Side-chain replacements in a minibinder against a SLOG family protein

The target is a SLOG family protein from Actinomycetes.

Target sequence: MTDRRILITGSRAWQNGGLIGELLGQQIAYLDAGGTLTVVHGACPRGADAHAAQWVEETAAFYSRPDLTAWRIVAEPHPALWRPAGVFDKAAGFRRNAEMVNLGADLVLAFIRDRSKGATHTAHLAVDAGLVLRVYRETSA

Starting binder, the first baseline: DNTEEVPGTSEADIQEFKQIVKDFKKSIIKAVDSGASEEEKNRIREKYKADILKYIEMLERKNQ

Co-folded model of the target and the binder:
Amino acid sequence: MTDRRILITGSRAWQNGGLIGELLGQQIAYLDAGGTLTVVHGACPRGADAHAAQWVEETAAFYSRPDLTAWRIVAEPHPALWRPAGVFDKAAGFRRNAEMVNLGADLVLAFIRDRSKGATHTAHLAVDAGLVLRVYRETSA
Amino acid sequence: DNTEEVPGTSEADIQEFKQIVKDFKKSIIKAVDSGASEEEKNRIREKYKADILKYIEMLERKNQ
Repeated sequence: MTDRRILITGSRAWQNGGLIGELLGQQIAYLDAGGTLTVVHGACPRGADAHAAQWVEETAAFYSRPDLTAWRIVAEPHPALWRPAGVFDKAAGFRRNAEMVNLGADLVLAFIRDRSKGATHTAHLAVDAGLVLRVYRETSA
Repeated sequence: DNTEEVPGTSEADIQEFKQIVKDFKKSIIKAVDSGASEEEKNRIREKYKADILKYIEMLERKNQ
């Protein structure tokens, strides 16, 4: 049985959610019957995380009828702990991103709009961890 | 190294992948609704995976 674990990292300004959905959909080819595709993301309400979460929700709904596929599509959201002692911690997002990279993934997909520092930093962490990384870019006009 | 910056995918290639997904969804829904055997449904699922792999291989050849 082959499961796949895909880490999504990307800009909160990322626009092309269709690309994210297509890249995640391609991962189904690597699943055995009964395999699970786990989509790991930072649970941000906008950008790449939000697009990934939406794709999982729609795809899991399509496959909710058990006879349609043998595959399971699930999200693993990692929201930042912004108030770990009741006080706002502006570094919580970076710690959450490092935690996700440290859990490992079969593939990291990075979606960098313009020169987003947060998404770029997480991509560097993935390289340092020896994970397989693919970088997609878009720019504002 | 394990890093790849991916060049843009053509609109035609994007539509080809979308068609692969559409064809799978129509075929598997039709099979389930008609009471197809588990073997026939498995053939539809395996065709879908094969079509995705062919698409990925085509993209990789373009990037060489």

All structures and outcomes described here are computed predictions, and none has been checked by experiment.

Trial 1. In the binder, Asp1 grazes target Val127, while Phe17 rests on target Glu22, Gly25 and Gln26. What do Asp1→Phe and Phe17→Thr do?

Prediction: The variant is expected to be a much weaker binder. Phe1 meets target Ala123, His124, Val127 and Leu133, and Thr17 hydrogen-bonds to target Gln26. However, backbone pairing with Leu133 and packing on Gly25 disappear, which may outweigh these gains.

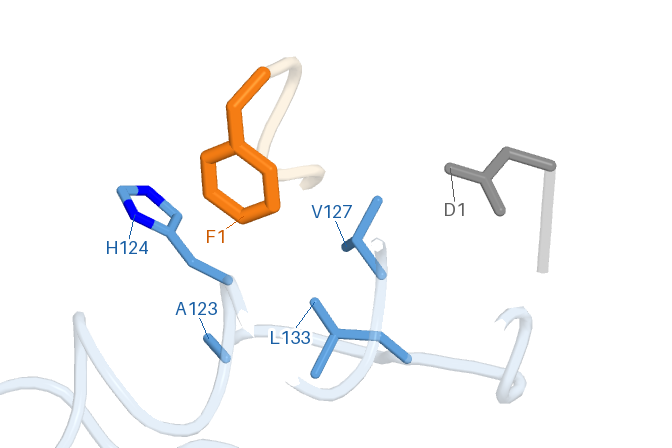
Asp1→Phe near target His124 and Val127, with the old binder overlaid on the new pose (old side chain gray, new orange, target blue). Here and below, any dashes link polar atoms that lie close in one sampled model; a bond that most other predictions lack is treated as absent in the text.

Trial 2. On the binder's second helix, Ile52 touches target Gln26 and Ala29, and Ile56 touches target Gln26 and Tyr30. How do Ile52→Tyr and Ile56→Met fare?

Prediction: The pair is predicted to be very harmful. The variant cannot be placed reliably, so its contacts offer no explanation.

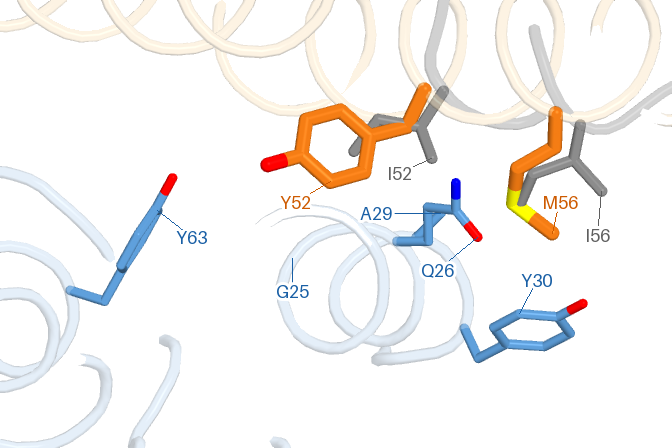
Ile52→Tyr and Ile56→Met beside target Gln26, Ala29 and Tyr30.

Trial 3. What if the same isoleucines undergo Ile52→Lys and Ile56→Met?

Prediction: A much weaker binder is expected, again with an uncertain pose. This target helix may prefer branched hydrophobic partners, though Met56, common to both trials, could be as responsible as position 52.

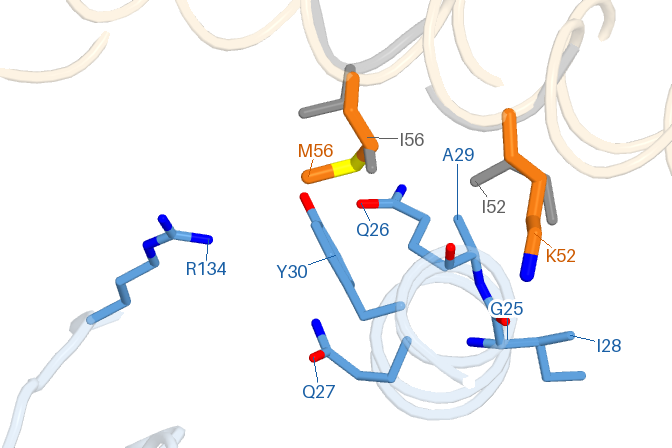
Ile52→Lys and Ile56→Met, overlaid on the earlier pose, near target Gln26, Ala29 and Tyr30.

Trial 4. Binder Glu5 forms a salt bridge with target Arg137, and binder Phe17 covers target Glu22, Gly25 and Gln26. What follows from Glu5→Gln and Phe17→Arg?

Prediction: Together they are predicted to be very harmful. Arg17 gains a salt bridge to Glu22, but Gln5 has no lasting contact, and backbone bonds to target Gly130, Leu133 and Val135 are lost. Loosened strand pairing is a plausible cause.

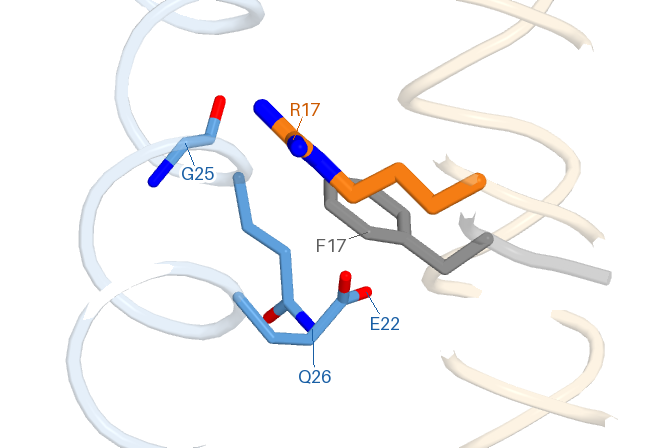
Phe17→Arg with target Glu22, Gly25 and Gln26.

Trial 5. Binder Lys18 leans on target Glu22, and binder Ile28 on target Phe62 and Leu68. What is the effect of Lys18→Ala and Ile28→Thr?

Prediction: These first-helix replacements are predicted to be harmless, and the baseline stays. Ala18 loses its contact, while Thr28 keeps both partners, perhaps because threonine is branched like isoleucine.

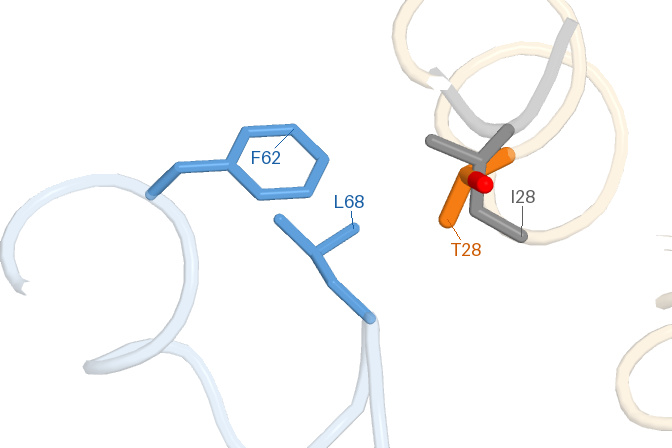
Binder Ile28→Thr against target Phe62 and Leu68.

Trial 6. In the binder's loops, Asn2 touches target Val132 and bonds to the target backbone at Gly130 and Leu133, while Thr9 has no consistent partner. How do Asn2→Arg and Thr9→Pro fare?

Prediction: The variant is expected to be a stronger binder and becomes the baseline. Arg2 keeps those contacts and adds a hydrogen bond from its backbone to target Arg134, while Pro9 settles on target Leu19. Better anchoring and a stiffer loop may both contribute.

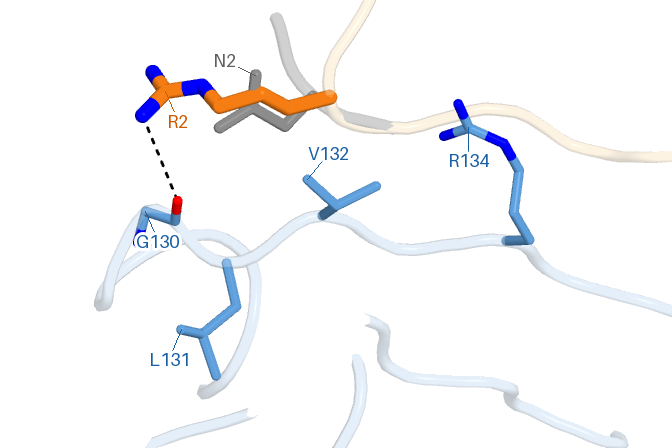
Asn2→Arg with target Gly130, Val132 and Arg134.

Trial 7. Binder Glu5 touches target Val135 and pairs with target Arg137, while binder Leu53 lies on target Ala29 and Tyr30. What do Glu5→Arg and Leu53→Val do?

Prediction: The combination is predicted to be harmful. Arg5 brings positive charge near Arg137, and the shorter Val53 scarcely reaches Ala29. Repulsion, lost packing or both could be responsible.

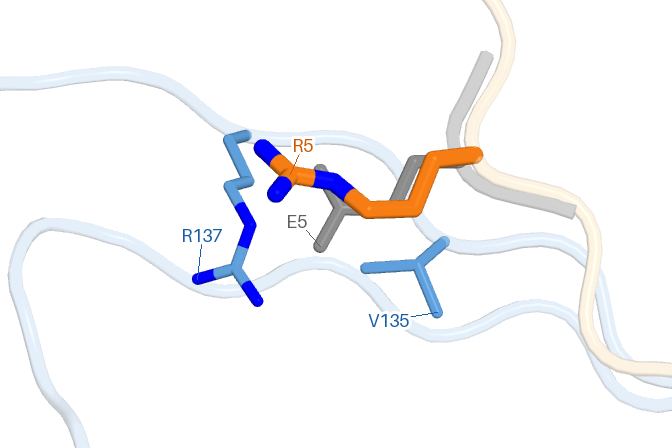
Glu5→Arg near target Val135 and Arg137.

Trial 8. Binder Arg2 engages target Gly130 and Val132 through Arg134. Binder Lys49 touches target Ala29 and Trp71 and bonds to the backbone of target Leu31. What happens with Arg2→Gln and Lys49→Leu?

Prediction: A weaker binder is expected. Gln2 holds no stable contact, and Leu49 meets target Ile28 and Trp71 but has no side-chain donor for Leu31. Lost hydrogen bonds at either site may matter.

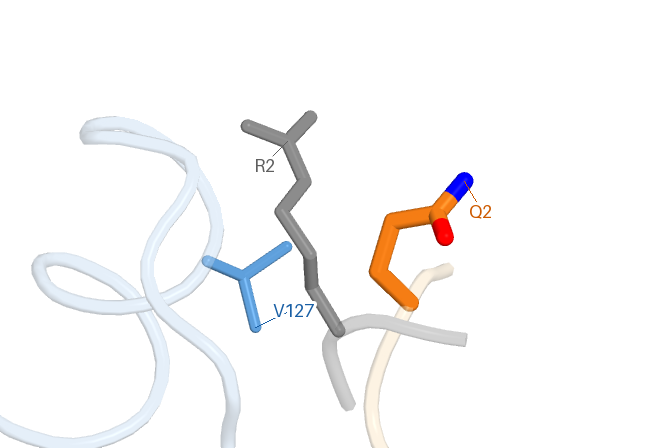
Arg2→Gln near target Val127, with the old binder overlaid on the new pose.

Trial 9. In the baseline, Asp33 only brushes target Arg65, while Tyr55 lies against target Glu22 and hydrogen-bonds to it. What comes of Asp33→Thr and Tyr55→Met?

Prediction: This pair is predicted to be very harmful. Thr33 has no regular partner, and Met55 hardly reaches Glu22. Losing tyrosine's hydrogen bond is a likely contributor, although it is not tested alone.

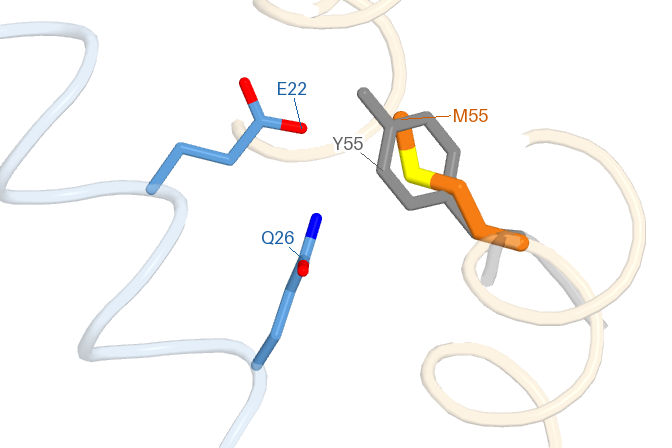
Tyr55→Met with target Glu22 and Gln26.

Trial 10. Binder Val6 sits against target Arg134 and Tyr136 and pairs its backbone with target Val135. Binder Lys41 skims target Asp67. How do Val6→Ala and Lys41→Arg compare?

Prediction: Binding is expected to be about unchanged, so neither is kept. Ala6 gives up the packing but retains the backbone bond, which may be what counts here. Arg41 remains peripheral.

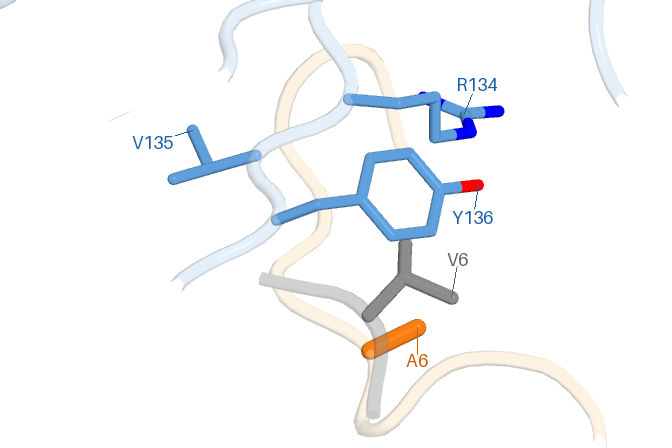
Val6→Ala beside target Arg134, Val135 and Tyr136.

Trial 11. Binder Glu4 forms backbone bonds with target Leu133 and Val135 and a salt bridge with target Arg134. Binder Leu59 grazes target Glu22 and Gln26. What do Glu4→Asp and Leu59→Tyr do?

Prediction: They are predicted to be harmful. Asp4 loses the salt bridge and the Leu133 backbone bond, and Tyr59 finds no lasting contact. Aspartate generally suits strands poorly, which may disturb the pairing.

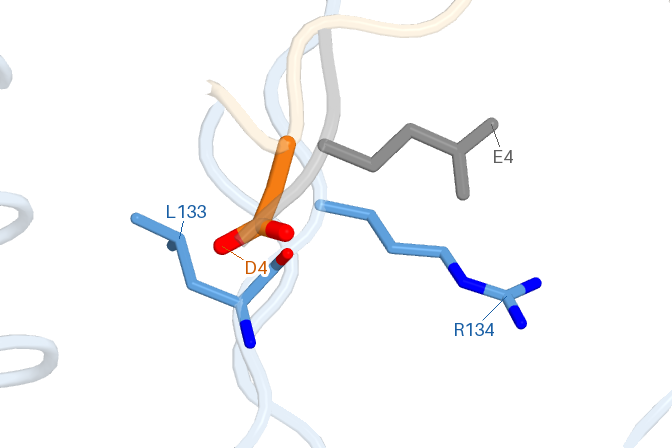
Glu4→Asp with target Leu133 and Arg134.

Trial 12. Binder Gly8, in a loop, lightly touches target Tyr136, and binder Ile14, in the first helix, brushes target Glu22. What follows from Gly8→Pro and Ile14→His?

Prediction: The replacements are predicted to be helpful, and both enter the baseline. Pro8 rests on target Leu19, while His14 touches target Gly18 and hydrogen-bonds to Glu22. Two marginal positions now engage the target helix, probably explaining the joint gain.

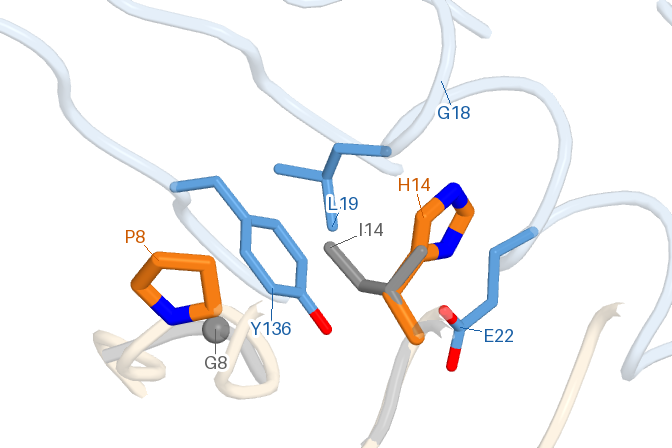
Gly8→Pro and Ile14→His with target Gly18, Leu19, Glu22 and Tyr136.

Trial 13. Binder Glu5 lies against target Arg137 in a salt bridge, and binder Leu59 skims target Glu22 and Gln26. What is the effect of Glu5→Asp and Leu59→Pro?

Prediction: The result is expected to be a much weaker binder. Asp5 keeps the bridge without the packing, Pro59 has no stable partner, and binder Pro8, His14 and Phe17 lose contacts. Proline may distort the second helix, though aspartate in the strand could also contribute.

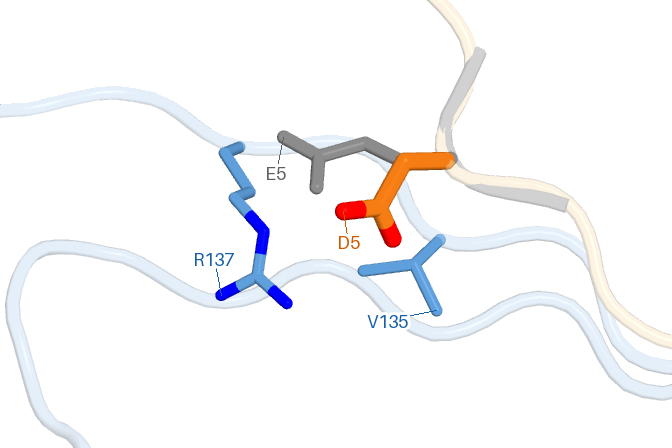
Glu5→Asp near target Val135 and Arg137.

Trial 14. Binder Tyr48 touches target Ile28 and Trp71, and binder Tyr55 hydrogen-bonds to target Glu22. How do Tyr48→Leu and Tyr55→His fare?

Prediction: The pair is predicted to be harmless but is not carried forward. Leu48 still meets Trp71 and His55 still bonds to Glu22, suggesting that these interactions matter more than tyrosine itself.

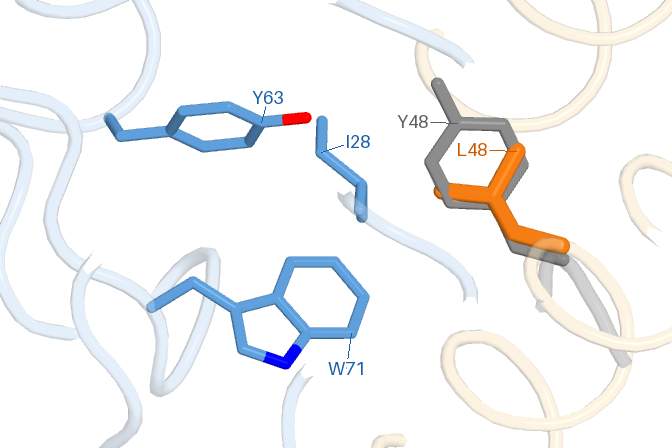
Tyr48→Leu with target Ile28, Tyr63 and Trp71.

Trial 15. Binder Arg45 bonds to the target backbone at Asp67 and Leu68 and lies along target Thr69 and Trp71. Binder Tyr55 bonds to target Glu22. What happens with Arg45→Pro and Tyr55→Asn?

Prediction: Much weaker binding is expected. Pro45 retains only Trp71, and Asn55 merely grazes target Gln26. Lost hydrogen bonds at both sites and a proline within a helix are all plausible causes.

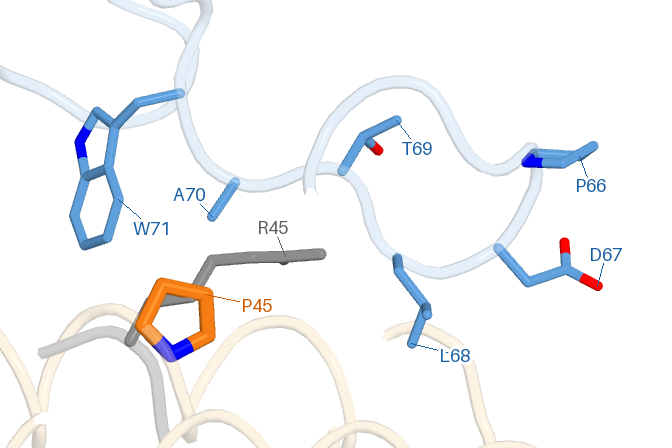
Arg45→Pro beside target Asp67, Leu68, Thr69 and Trp71.

Trial 16. Binder Glu4 pairs with the target strand and forms a salt bridge with its Arg134, while binder Pro8 rests on target Leu19. What do Glu4→Lys and Pro8→Asn do?

Prediction: They are predicted to be harmless, leaving the baseline in place. Lys4 keeps the backbone bonds to target Leu133 and Val135 despite the like charge of Arg134, and Asn8 bonds to the backbone of target Arg137. Pairing may matter more than charge at position 4, unless Asn8 is compensating.

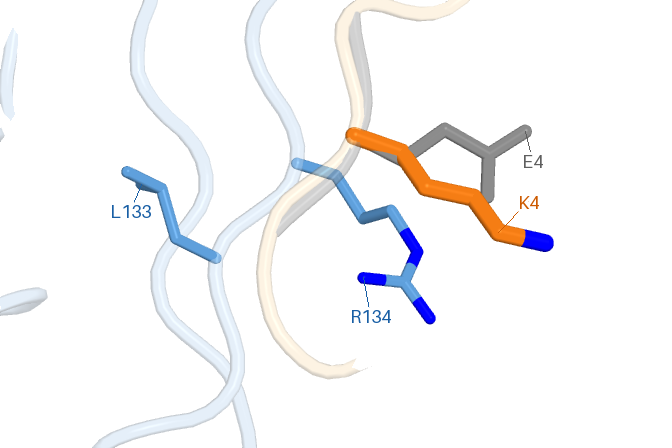
Glu4→Lys with target Leu133 and Arg134.

The best design overall comes from trial 12 and carries Asn2→Arg, Gly8→Pro, Thr9→Pro and Ile14→His. It is expected to be a much stronger binder than the start, and its interface is modelled with confidence.

Final sequence: DRTEEVPPPSEADHQEFKQIVKDFKKSIIKAVDSGASEEEKNRIREKYKADILKYIEMLERKNQ

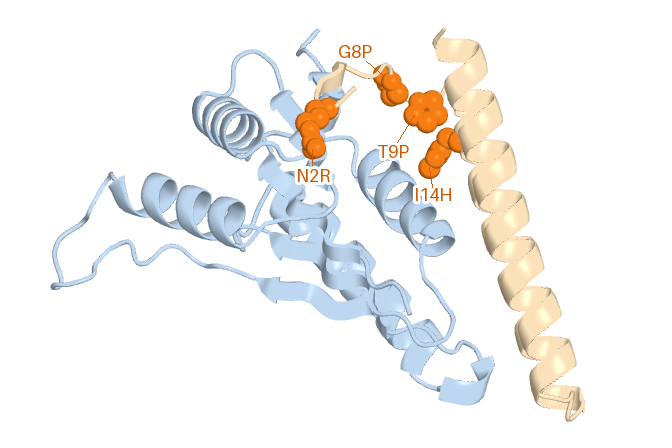
The final complex, with the target pale blue, the binder pale orange and side chains that differ from the start as orange spheres.

The predictions favor a binder whose positions 2, 4 and 6 pair through the backbone with target Leu133 and Val135, with arginine at 2 and glutamate at 5 facing target Arg137. Along the target helix, they favor prolines at 8 and 9 against target Leu19, hydrogen-bond donors at 14 and 55 that reach target Glu22, and hydrophobic packing from binder Phe17, Ile52, Leu53 and Ile56. The long donors Arg45 and Lys49 tie the binder to target loop backbones, while binder positions 28 and 48 tolerate smaller side chains that still reach target Phe62 and Trp71, respectively.

Because replacements come in pairs, each single-position preference is an inference. With that limit, the predictions argue against proline in the second helix, aspartate in the short strand, positive charge facing target Arg137, and giving up the hydrophobic cover over target Gly25, Gln26, Ala29 and Tyr30.